# An antibody Fv against the S4 domain-containing protein YaaA

Target, YaaA from Thermodesulfobacteriota: MKIDTEFIKLDSFLKAVDVVCSGGEAKIIISEGMVSVNGEVELRRGRKLRPGDRVELGGNSFEVE

Starting Fv: VH: EVQLVQSGAEVKKPGSSVKVSCKASGGSFSTHITSWVRQAPGQGLEWMGGIWPIEDLINYAQKFQGRVTITADESTSTAYMELSSLRSEDTAVYYCARPEEETEGLRIWGQGTLVTVSS VL: NFMLTQPHSVSESPGKTVTISCTRSSGSIRASLVYWYQQRPGSAPTTVIYRFDERPSGVPDRFSGSIDSSSNSASLTISGLKTEDEADYYCQSMDFSLWAYVFGGGTKLTVL

The predicted pose of the binder on its target:
Amino acid sequence: MKIDTEFIKLDSFLKAVDVVCSGGEAKIIISEGMVSVNGEVELRRGRKLRPGDRVELGGNSFEVE
Amino acid sequence: EVQLVQSGAEVKKPGSSVKVSCKASGGSFSTHITSWVRQAPGQGLEWMGGIWPIEDLINYAQKFQGRVTITADESTSTAYMELSSLRSEDTAVYYCARPEEETEGLRIWGQGTLVTVSS
Amino acid sequence: NFMLTQPHSVSESPGKTVTISCTRSSGSIRASLVYWYQQRPGSAPTTVIYRFDERPSGVPDRFSGSIDSSSNSASLTISGLKTEDEADYYCQSMDFSLWAYVFGGGTKLTVL
């Protein structure tokens, strides 16, 4: 997914790639450790993602571009 | 404070089904992320399936696929697990577990339900 | 999919320290959270460590969790052992490719 800003927050990214319907869903799946960034579990909803970062959920991988 | 209260012990015949309930008490809550785990006598913990917070996804361990059905009723804060085509090796204590609402990531457990399958 | 391997049993004297390991067979131990549960005989499991190293309210600070990327493992460390710590201990993580939880085989802790 391409971004036109310096970064995008993890919870916003998950909504933008349509893997969650709401910020509430994003909060739950992040807090349960279901999301990895660059191969490590990420617990922060506000994690800043920049071009080159990879987000993994449910066997799916999404790259920030 | 939320506690998980499960339905009482059951004795079942082979080939029948059992439906175990898990009710949250002490307040209202969402039943998102309810896991079902069993423990045969003298054995370890075995995950059976659960409700995931993505579009109410319900997923099952491959071993139980086709025999287990997990459902939830948000109006009563109750989750259910039904296991069909029971065999003697299904004799176990069945637990529910879910996140505690105030402490992110913390899981709390029900008291367990003994299901005995015998002729 | 991966397995979590724990020692079958460990023992130690009161007042001493024990460490229970939980080794992940494939993929990084850091790729998903690790939880630790205590189960006393006849009782439901209870959480003693969540999110790798956090303690629930009411769990004594002599319980601690850690991870070691080089051995691809998590550890539960119990210092100042008490006879009431005698229990089975399970680690648990998640397999995202299967949307499944993975439990270790459990470790019986004996306090002699």
């Amino acid at each position: 997914m391409k971004i036109d800003t310096e970064f995008i927050k993890l919870d916003s990214f998950l909504k933008a790639v349509d893997v969650v319907c709401s910020g509430g869903e994003a909060k739950i799946i992040i807090s349960e450790g279901m999301v990895s960034v660059n191969g490590e579990v990420e617990l922060r909803r506000g994690r800043k993602l920049r071009p080159g970062d990879r987000v993994e959920l449910g066997g799916n991988s999404f790259e920030v571009e | 404070e939320v506690q998980l209260v499960q339905s009482g012990a059951e004795v079942k015949k082979p080939g029948s089904s059992v439906k175990v309930s898990c009710k949250a008490s002490g307040g209202s809550f969402s039943t998102h992320i309810t896991s079902w785990v069993r423990q045969a006598p003298g054995q370890g913990l075995e995950w059976m399936g659960g409700i995931w917070p993505i579009e109410d996804l319900i997923n099952y361990a491959q071993k139980f696929q086709g025999r287990v059905t997990i459902t939830a009723d948000e109006s009563t804060s109750t989750a259910y697990m039904e296991l069909s085509s029971l065999r003697s090796e299904d004799t176990a204590v069945y637990y529910c577990a879910r996140p505690e609402e105030e402490t992110e990531g913390l899981r709390i457990w029900g008291q367990g339900t003994l299901v005995t399958v015998s002729s | 999919n991966f397995m979590l391997t724990q020692p079958h049993s460990v023992s130690e004297s009161p007042g001493k320290t024990v460490t229970i390991s939980c080794t992940r067979s494939s993929g990084s131990i850091r790729a998903s959270l690790v939880y630790w549960y205590q189960q006393r005989p006849g009782s439901a499991p209870t959480t003693v460590i969540y999110r790798f190293d956090e303690r629930p309210s009411g769990v004594p600070d002599r319980f601690s969790g850690s991870i070691d990327s080089s051995s691809n493992s998590a550890s539960l460390t119990i210092s100042g052992l008490k006879t009431e710590d005698e229990a089975d201990y399970y680690c648990q993580s998640m397999d995202f490719s299967l949307w499944a939880y993975v439990f270790g085989g459990g470790t019986k802790l004996t306090v002699l």

The target site combines a helical face (E25, I28, I29, S31, E32), loop residues from G33 to L43, and a strand and loop from E56 to G59. Binder residues are marked VH or VL, unmarked residues belong to the target, and numbering is sequential along each chain. All structures and outcomes here are model predictions, untested by experiment.

Each step mutates the running best, initially the starting Fv.

## Around target E32, G33 and M34

Step 1 pairs VH P99L with VL L33I, and the predicted effect is weaker binding. In the starting Fv, VH P99 rests against target E32, and VL L33 against G33, V41 and L43. The variant cannot be placed reliably. Both positions stay nonpolar, which suggests a problem of shape or loop conformation.

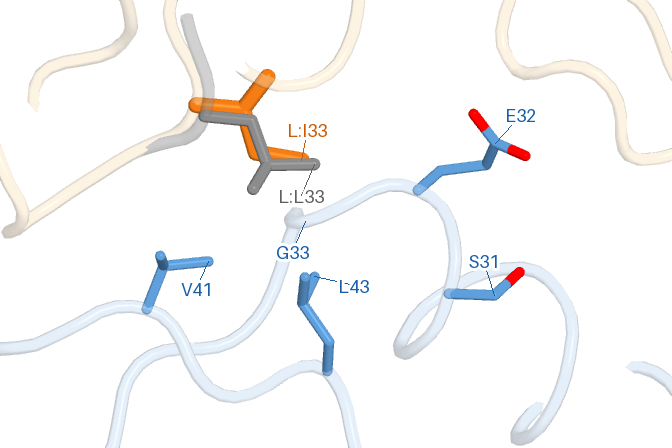
VL L33I beside target G33, V41 and L43, with the old side chain gray, the new one orange and target residues blue. Throughout, dashed lines are the polar contacts of just the one model drawn; the text follows the consensus of the predictions, so the two can differ.

Step 2 makes VH W52R and VL S97L, leaving the running best the far better predicted binder. VH W52 lies against target M34, while VL S97 only grazes G59. No dependable complex emerges. Putting a charge against methionine is a plausible cost, though the mutations are not tested separately.

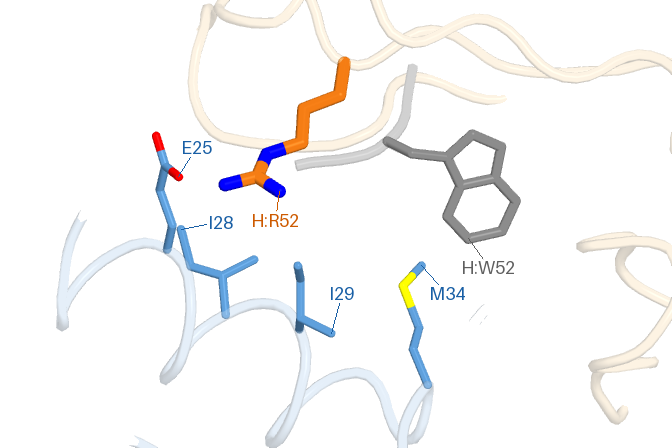
VH W52R with target E25, I28, I29 and M34.

With VH P53I, VH E55H, VL A31K and VL F96Y, step 3 is expected to bind far less avidly than the running best. VH P53 meets target I28, I29 and M34, and VL F96 covers G33 and M34; the other two positions make only glancing contact. Disturbed packing around M34 may be responsible, but the variant's binding mode is uncertain.

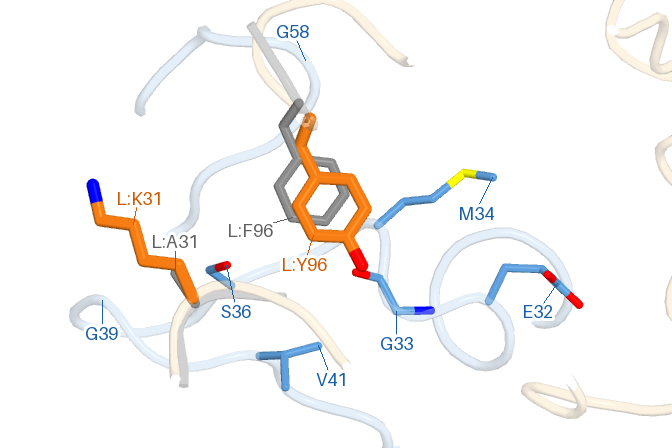
VL F96Y and VL A31K laid onto the earlier pose, near target G33, M34 and V41.

## Around target S31, V41 and L43

Once VL R51F is made in step 4, the Fv is predicted to grip far more loosely. VL R51, in CDR-L2, hydrogen-bonds to the backbone of target S31 and leans on S31 and L43. Phenylalanine offers neither a side-chain donor nor a charge, and its ring is rigid, any of which could explain why no convincing pose results.

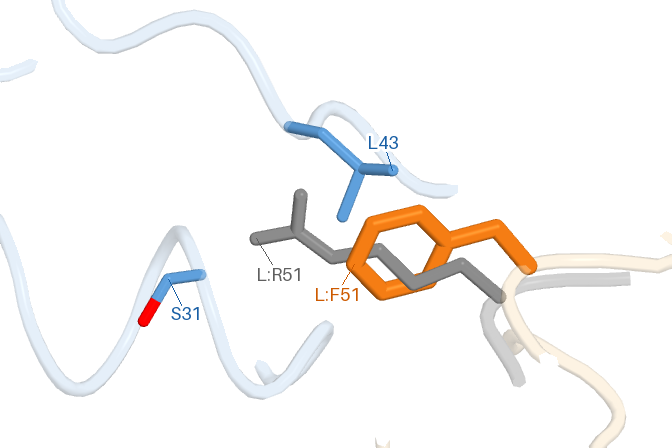
VL R51F laid onto the earlier pose, beside target S31 and L43.

For step 5, VL R30K with VL L33D, the computed outcome is a large loss of engagement. VL R30 lies along target E40 and shares a backbone hydrogen bond with V41, which lysine could in principle keep. The new contacts are unresolved, but a carboxylate at VL 33 seems ill suited to nonpolar V41 and L43.

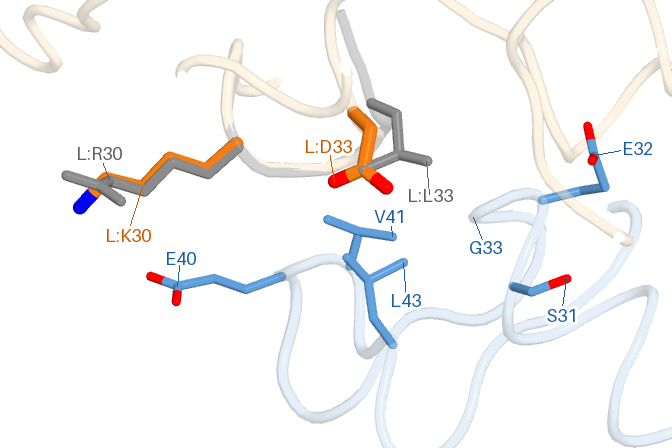
VL L33D and VL R30K laid onto the earlier pose, near target E40, V41 and L43.

Step 6 combines VL Y35E, VL R51S, VL M94L and VL W99Q, which seem highly unfavorable to predicted binding. VL Y35 skims target E32, VL M94 touches M34, and VL W99 covers L57 and G58. With no trustworthy pose, several explanations remain: repulsion from E32, loss of the arginine's bond to S31, or poorer hydrophobic packing.

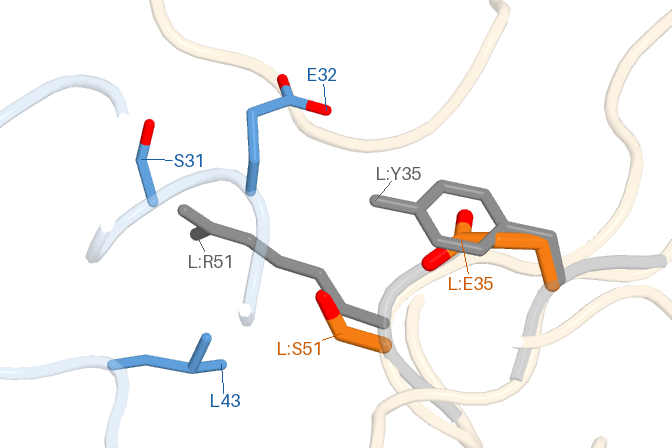
VL R51S and VL Y35E laid onto the earlier pose, near target S31, E32 and L43.

In step 7, VH G105H with VL L33R, the predicted effect is much weaker binding. VH G105 just reaches target S31 and E32, where histidine may lack room, and arginine brings bulk and charge to the leucine's place against V41 and L43. The model is too uncertain to confirm either idea.

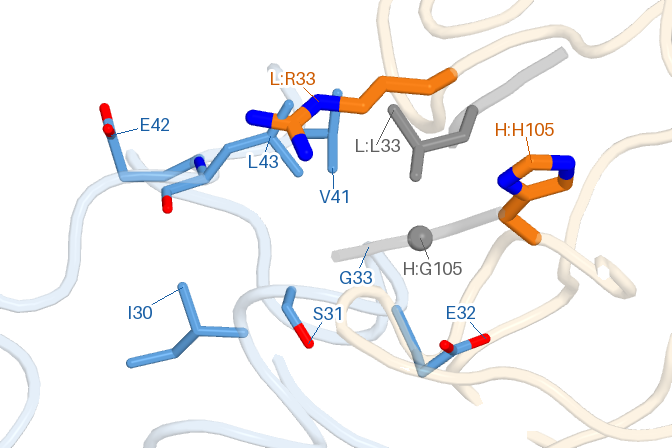
VL L33R and VH G105H laid onto the earlier pose, near target S31, E32, V41 and L43.

## The CDR3 loops and CDR-L2

If step 8's VH L57G, VH T103G, VL S32A and VL F96I go ahead, the running best is expected to be outperformed by a wide margin. Where VL F96 covered target G33 and M34, VL I96 meets M34 and E56 and forms a backbone hydrogen bond with G58. Nearby, VL S97 bonds to the backbone of G59, and VL W99 to that of M34.

VH G103 gains a backbone hydrogen bond to target E32, where threonine had no stable contact. VH 57 stays out of steady contact, and VL 32 still grazes V41. Meanwhile VH P99 leaves E32, and VH E104 loses its K27 salt bridge and S31 contact. Smaller side chains may let both CDR3 backbones settle closer, though no single mutation can be credited. All four are carried forward.

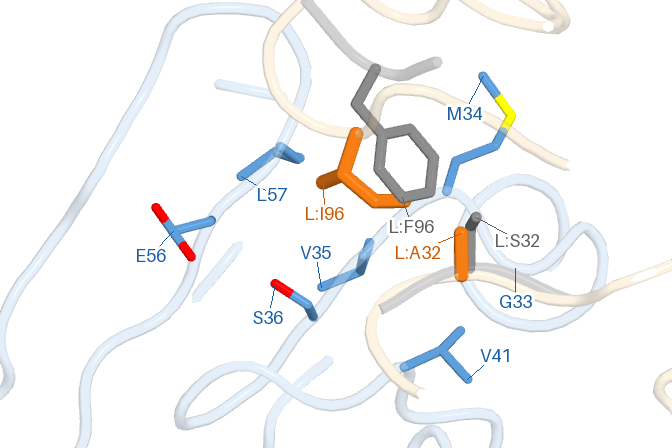
VL F96I and VL S32A with target G33, M34, V41 and E56.

With VL R51K, step 9 is predicted to bind more avidly, and it becomes the running best. By now VL R51 only brushes target L43. Lysine makes no lasting contact, while the distant VH E55 gains one with C21, so the local contacts do not explain the gain. Unlike the phenylalanine and serine tried earlier, lysine keeps the positive charge, which may matter.

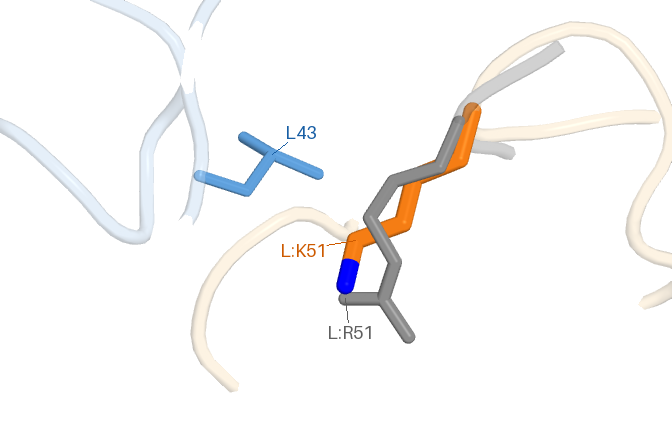
VL R51K beside target L43.

Once VL M94A is made in step 10, the modelled grip loosens. Alanine still touches target M34 but offers less nonpolar surface, a plausible cost. Elsewhere, VH E102 trades its hydrogen bond and packing with S31 for a K27 salt bridge, and VH E55 leaves C21. Methionine stays.

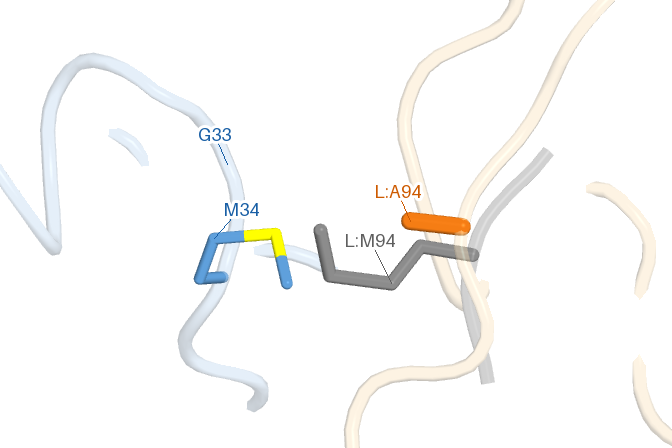
VL M94A beside target G33 and M34.

## CDR-H2 and the target helix

For step 11, VH E55F with VL Y101V, the computed outcome is improved engagement, and both are kept. VH E55 touched target C21 and made a backbone hydrogen bond to E25; phenylalanine instead spreads across E25, I28 and I29. VH W52 gains I28 and I29, and VH I33 gains M34, while VH P53 gives up I28 and M34 and VH E102 loses its S31 hydrogen bond.

An aromatic ring plausibly suits these isoleucines and removes a like charge beside E25. VL 101 has no steady contact either way, but could contribute indirectly.

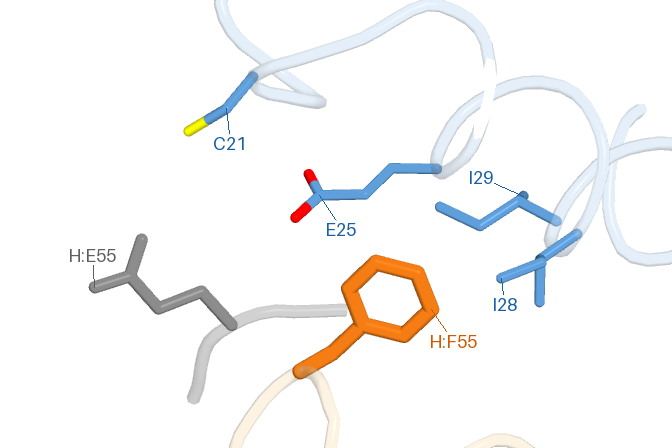
VH E55F with target C21, E25, I28 and I29.

## CDR-L1 and target G39 to V41

Step 12's VL S28Y and VL A31M seem unfavorable to predicted binding. Tyrosine, like serine, hardly reaches target G39. VL A31 has a backbone hydrogen bond with V41, which gives way to methionine packing against G39, and VL I96 loses E56. The larger residue may hold the two backbones apart.

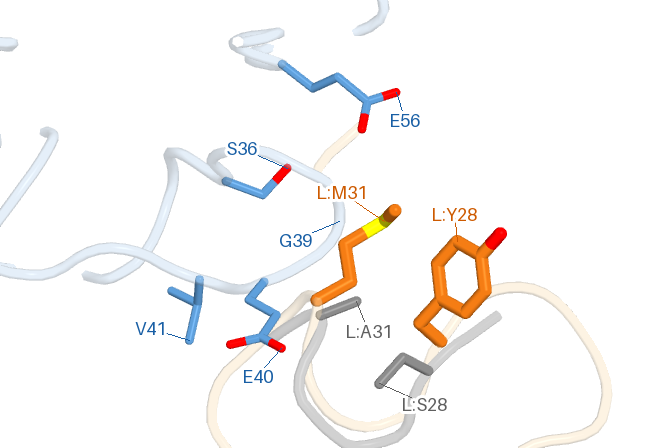
VL A31M and VL S28Y with target G39, V41 and E56.

Step 13 brings VH I33D, VH E102S, VL A31W and VL W99V, and the expected effect is much weaker binding. VH I33 touches target M34, VH E102 touches S31, VL A31 pairs with V41, and VL W99 now spans I29, M34, L57 and G58. The variant has no reliable placement; a buried charge, crowding and lost packing are all possible causes.

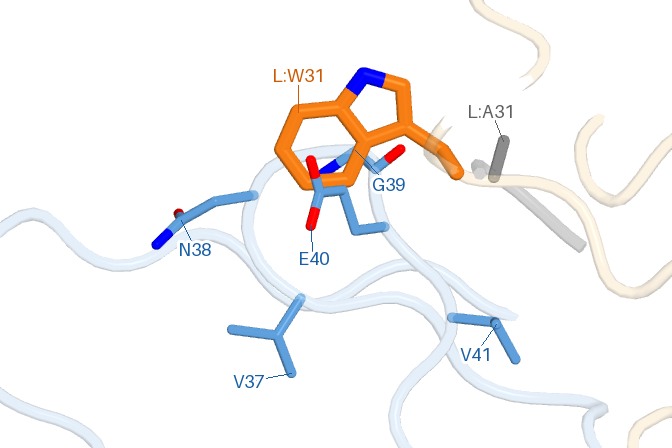
VL A31W laid onto the earlier pose, near target G39, E40 and V41.

If VL S28N and VL A32G go ahead in step 14, the running best is predicted to be roughly matched. Asparagine adds a hydrogen bond to target E40, and glycine grazes V41 as alanine did. VL I96 exchanges E56 for V35, S36 and V41, while VL A31 loses its backbone bond. Gains and losses appear to cancel, and neither mutation is kept.

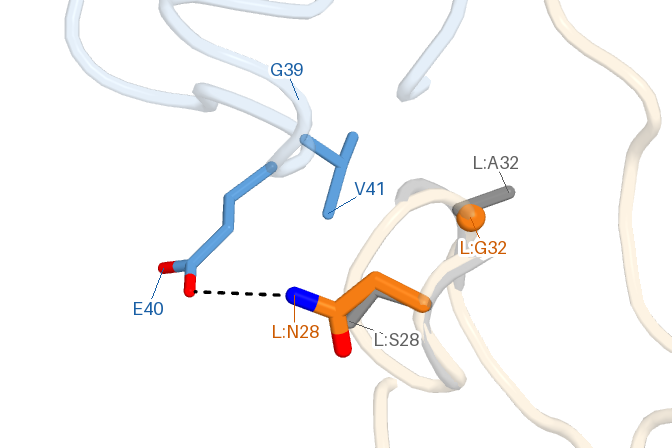
VL S28N and VL A32G with target G39, E40 and V41.

## The aromatic contacts around target I29

With VH W52L, VH F55L, VL A32G and VL W99L, step 15 should bind far less avidly in the model. The replaced aromatics converge on target I29, and both tryptophans also meet M34. No credible pose remains. Leucine is hydrophobic too, but probably cannot cover the same surface.

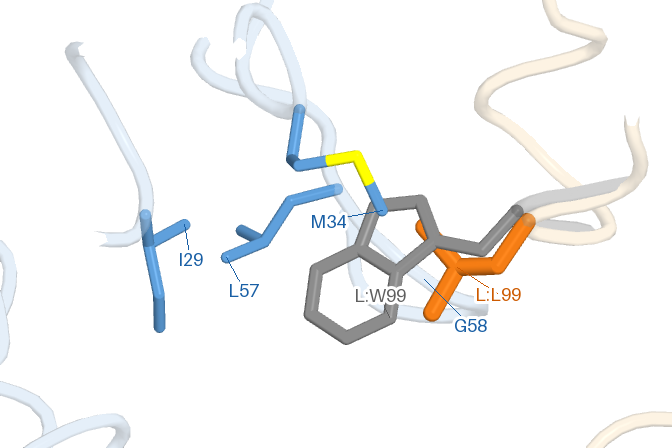
VL W99L laid onto the earlier pose, near target I29, M34, L57 and G58.

Once VH F55L and VL W99L are made in step 16, the predicted grip is again far looser, with no well-defined complex. Keeping VH W52 and VL A32 therefore does not rescue this pair. Lost ring surface against the helix or strand may be responsible, as may the missing tryptophan hydrogen bond to target M34.

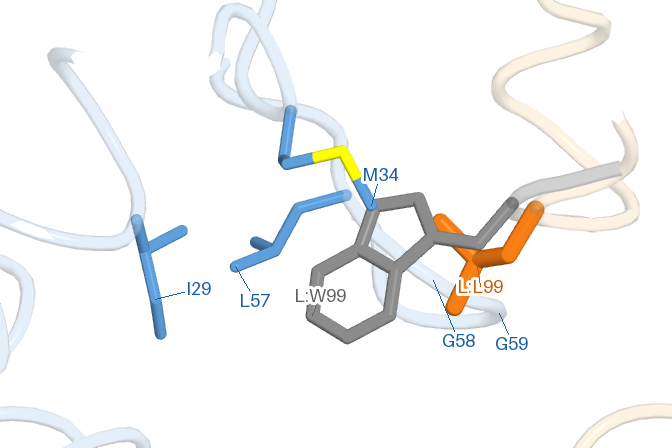
VL W99L laid onto the earlier pose, near target I29, M34 and L57 to G59.

## What the target wants from a binder

The best design overall comes from step 11 and is predicted to bind far better than the start, with a confidently modelled interface. It carries VH E55F, VH L57G, VH T103G, VL S32A, VL R51K, VL F96I and VL Y101V.

Final Fv: VH: EVQLVQSGAEVKKPGSSVKVSCKASGGSFSTHITSWVRQAPGQGLEWMGGIWPIFDGINYAQKFQGRVTITADESTSTAYMELSSLRSEDTAVYYCARPEEEGEGLRIWGQGTLVTVSS VL: NFMLTQPHSVSESPGKTVTISCTRSSGSIRAALVYWYQQRPGSAPTTVIYKFDERPSGVPDRFSGSIDSSSNSASLTISGLKTEDEADYYCQSMDISLWAVVFGGGTKLTVL

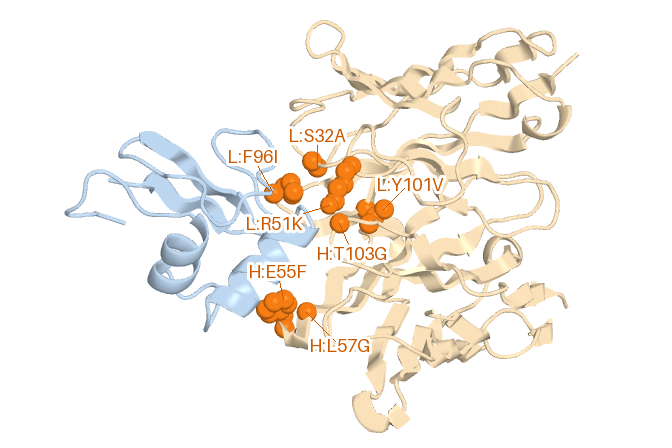
The final complex, with the target pale blue, the binder pale orange and side chains that differ from the start as orange spheres.

The predictions favor broad hydrophobic coverage of target I28, I29, M34 and L57. The aromatics VH W52, VH F55 and VL W99 provide it, with VH I33, VL M94 and VL I96 filling in around M34. Beside this patch, nonpolar VL L33 covers V41 and L43, and VL F52 also meets V41.

They also favor backbone hydrogen bonds around the rim: VL R30 and VL A31 to target V41, VL I96 and VL S97 to G58 and G59, and VH G103 to E32. Small residues seem to suit VL 31 and VH 103, and lysine is preferred to arginine at VL 51.

The predictions argue against phenylalanine at VL 51 and alanine at VL 94. On the less direct evidence of combined mutations, they also discourage shrinking the central aromatics, adding bulk at VL 31, and placing charges at VH 33, VH 52 or VL 33.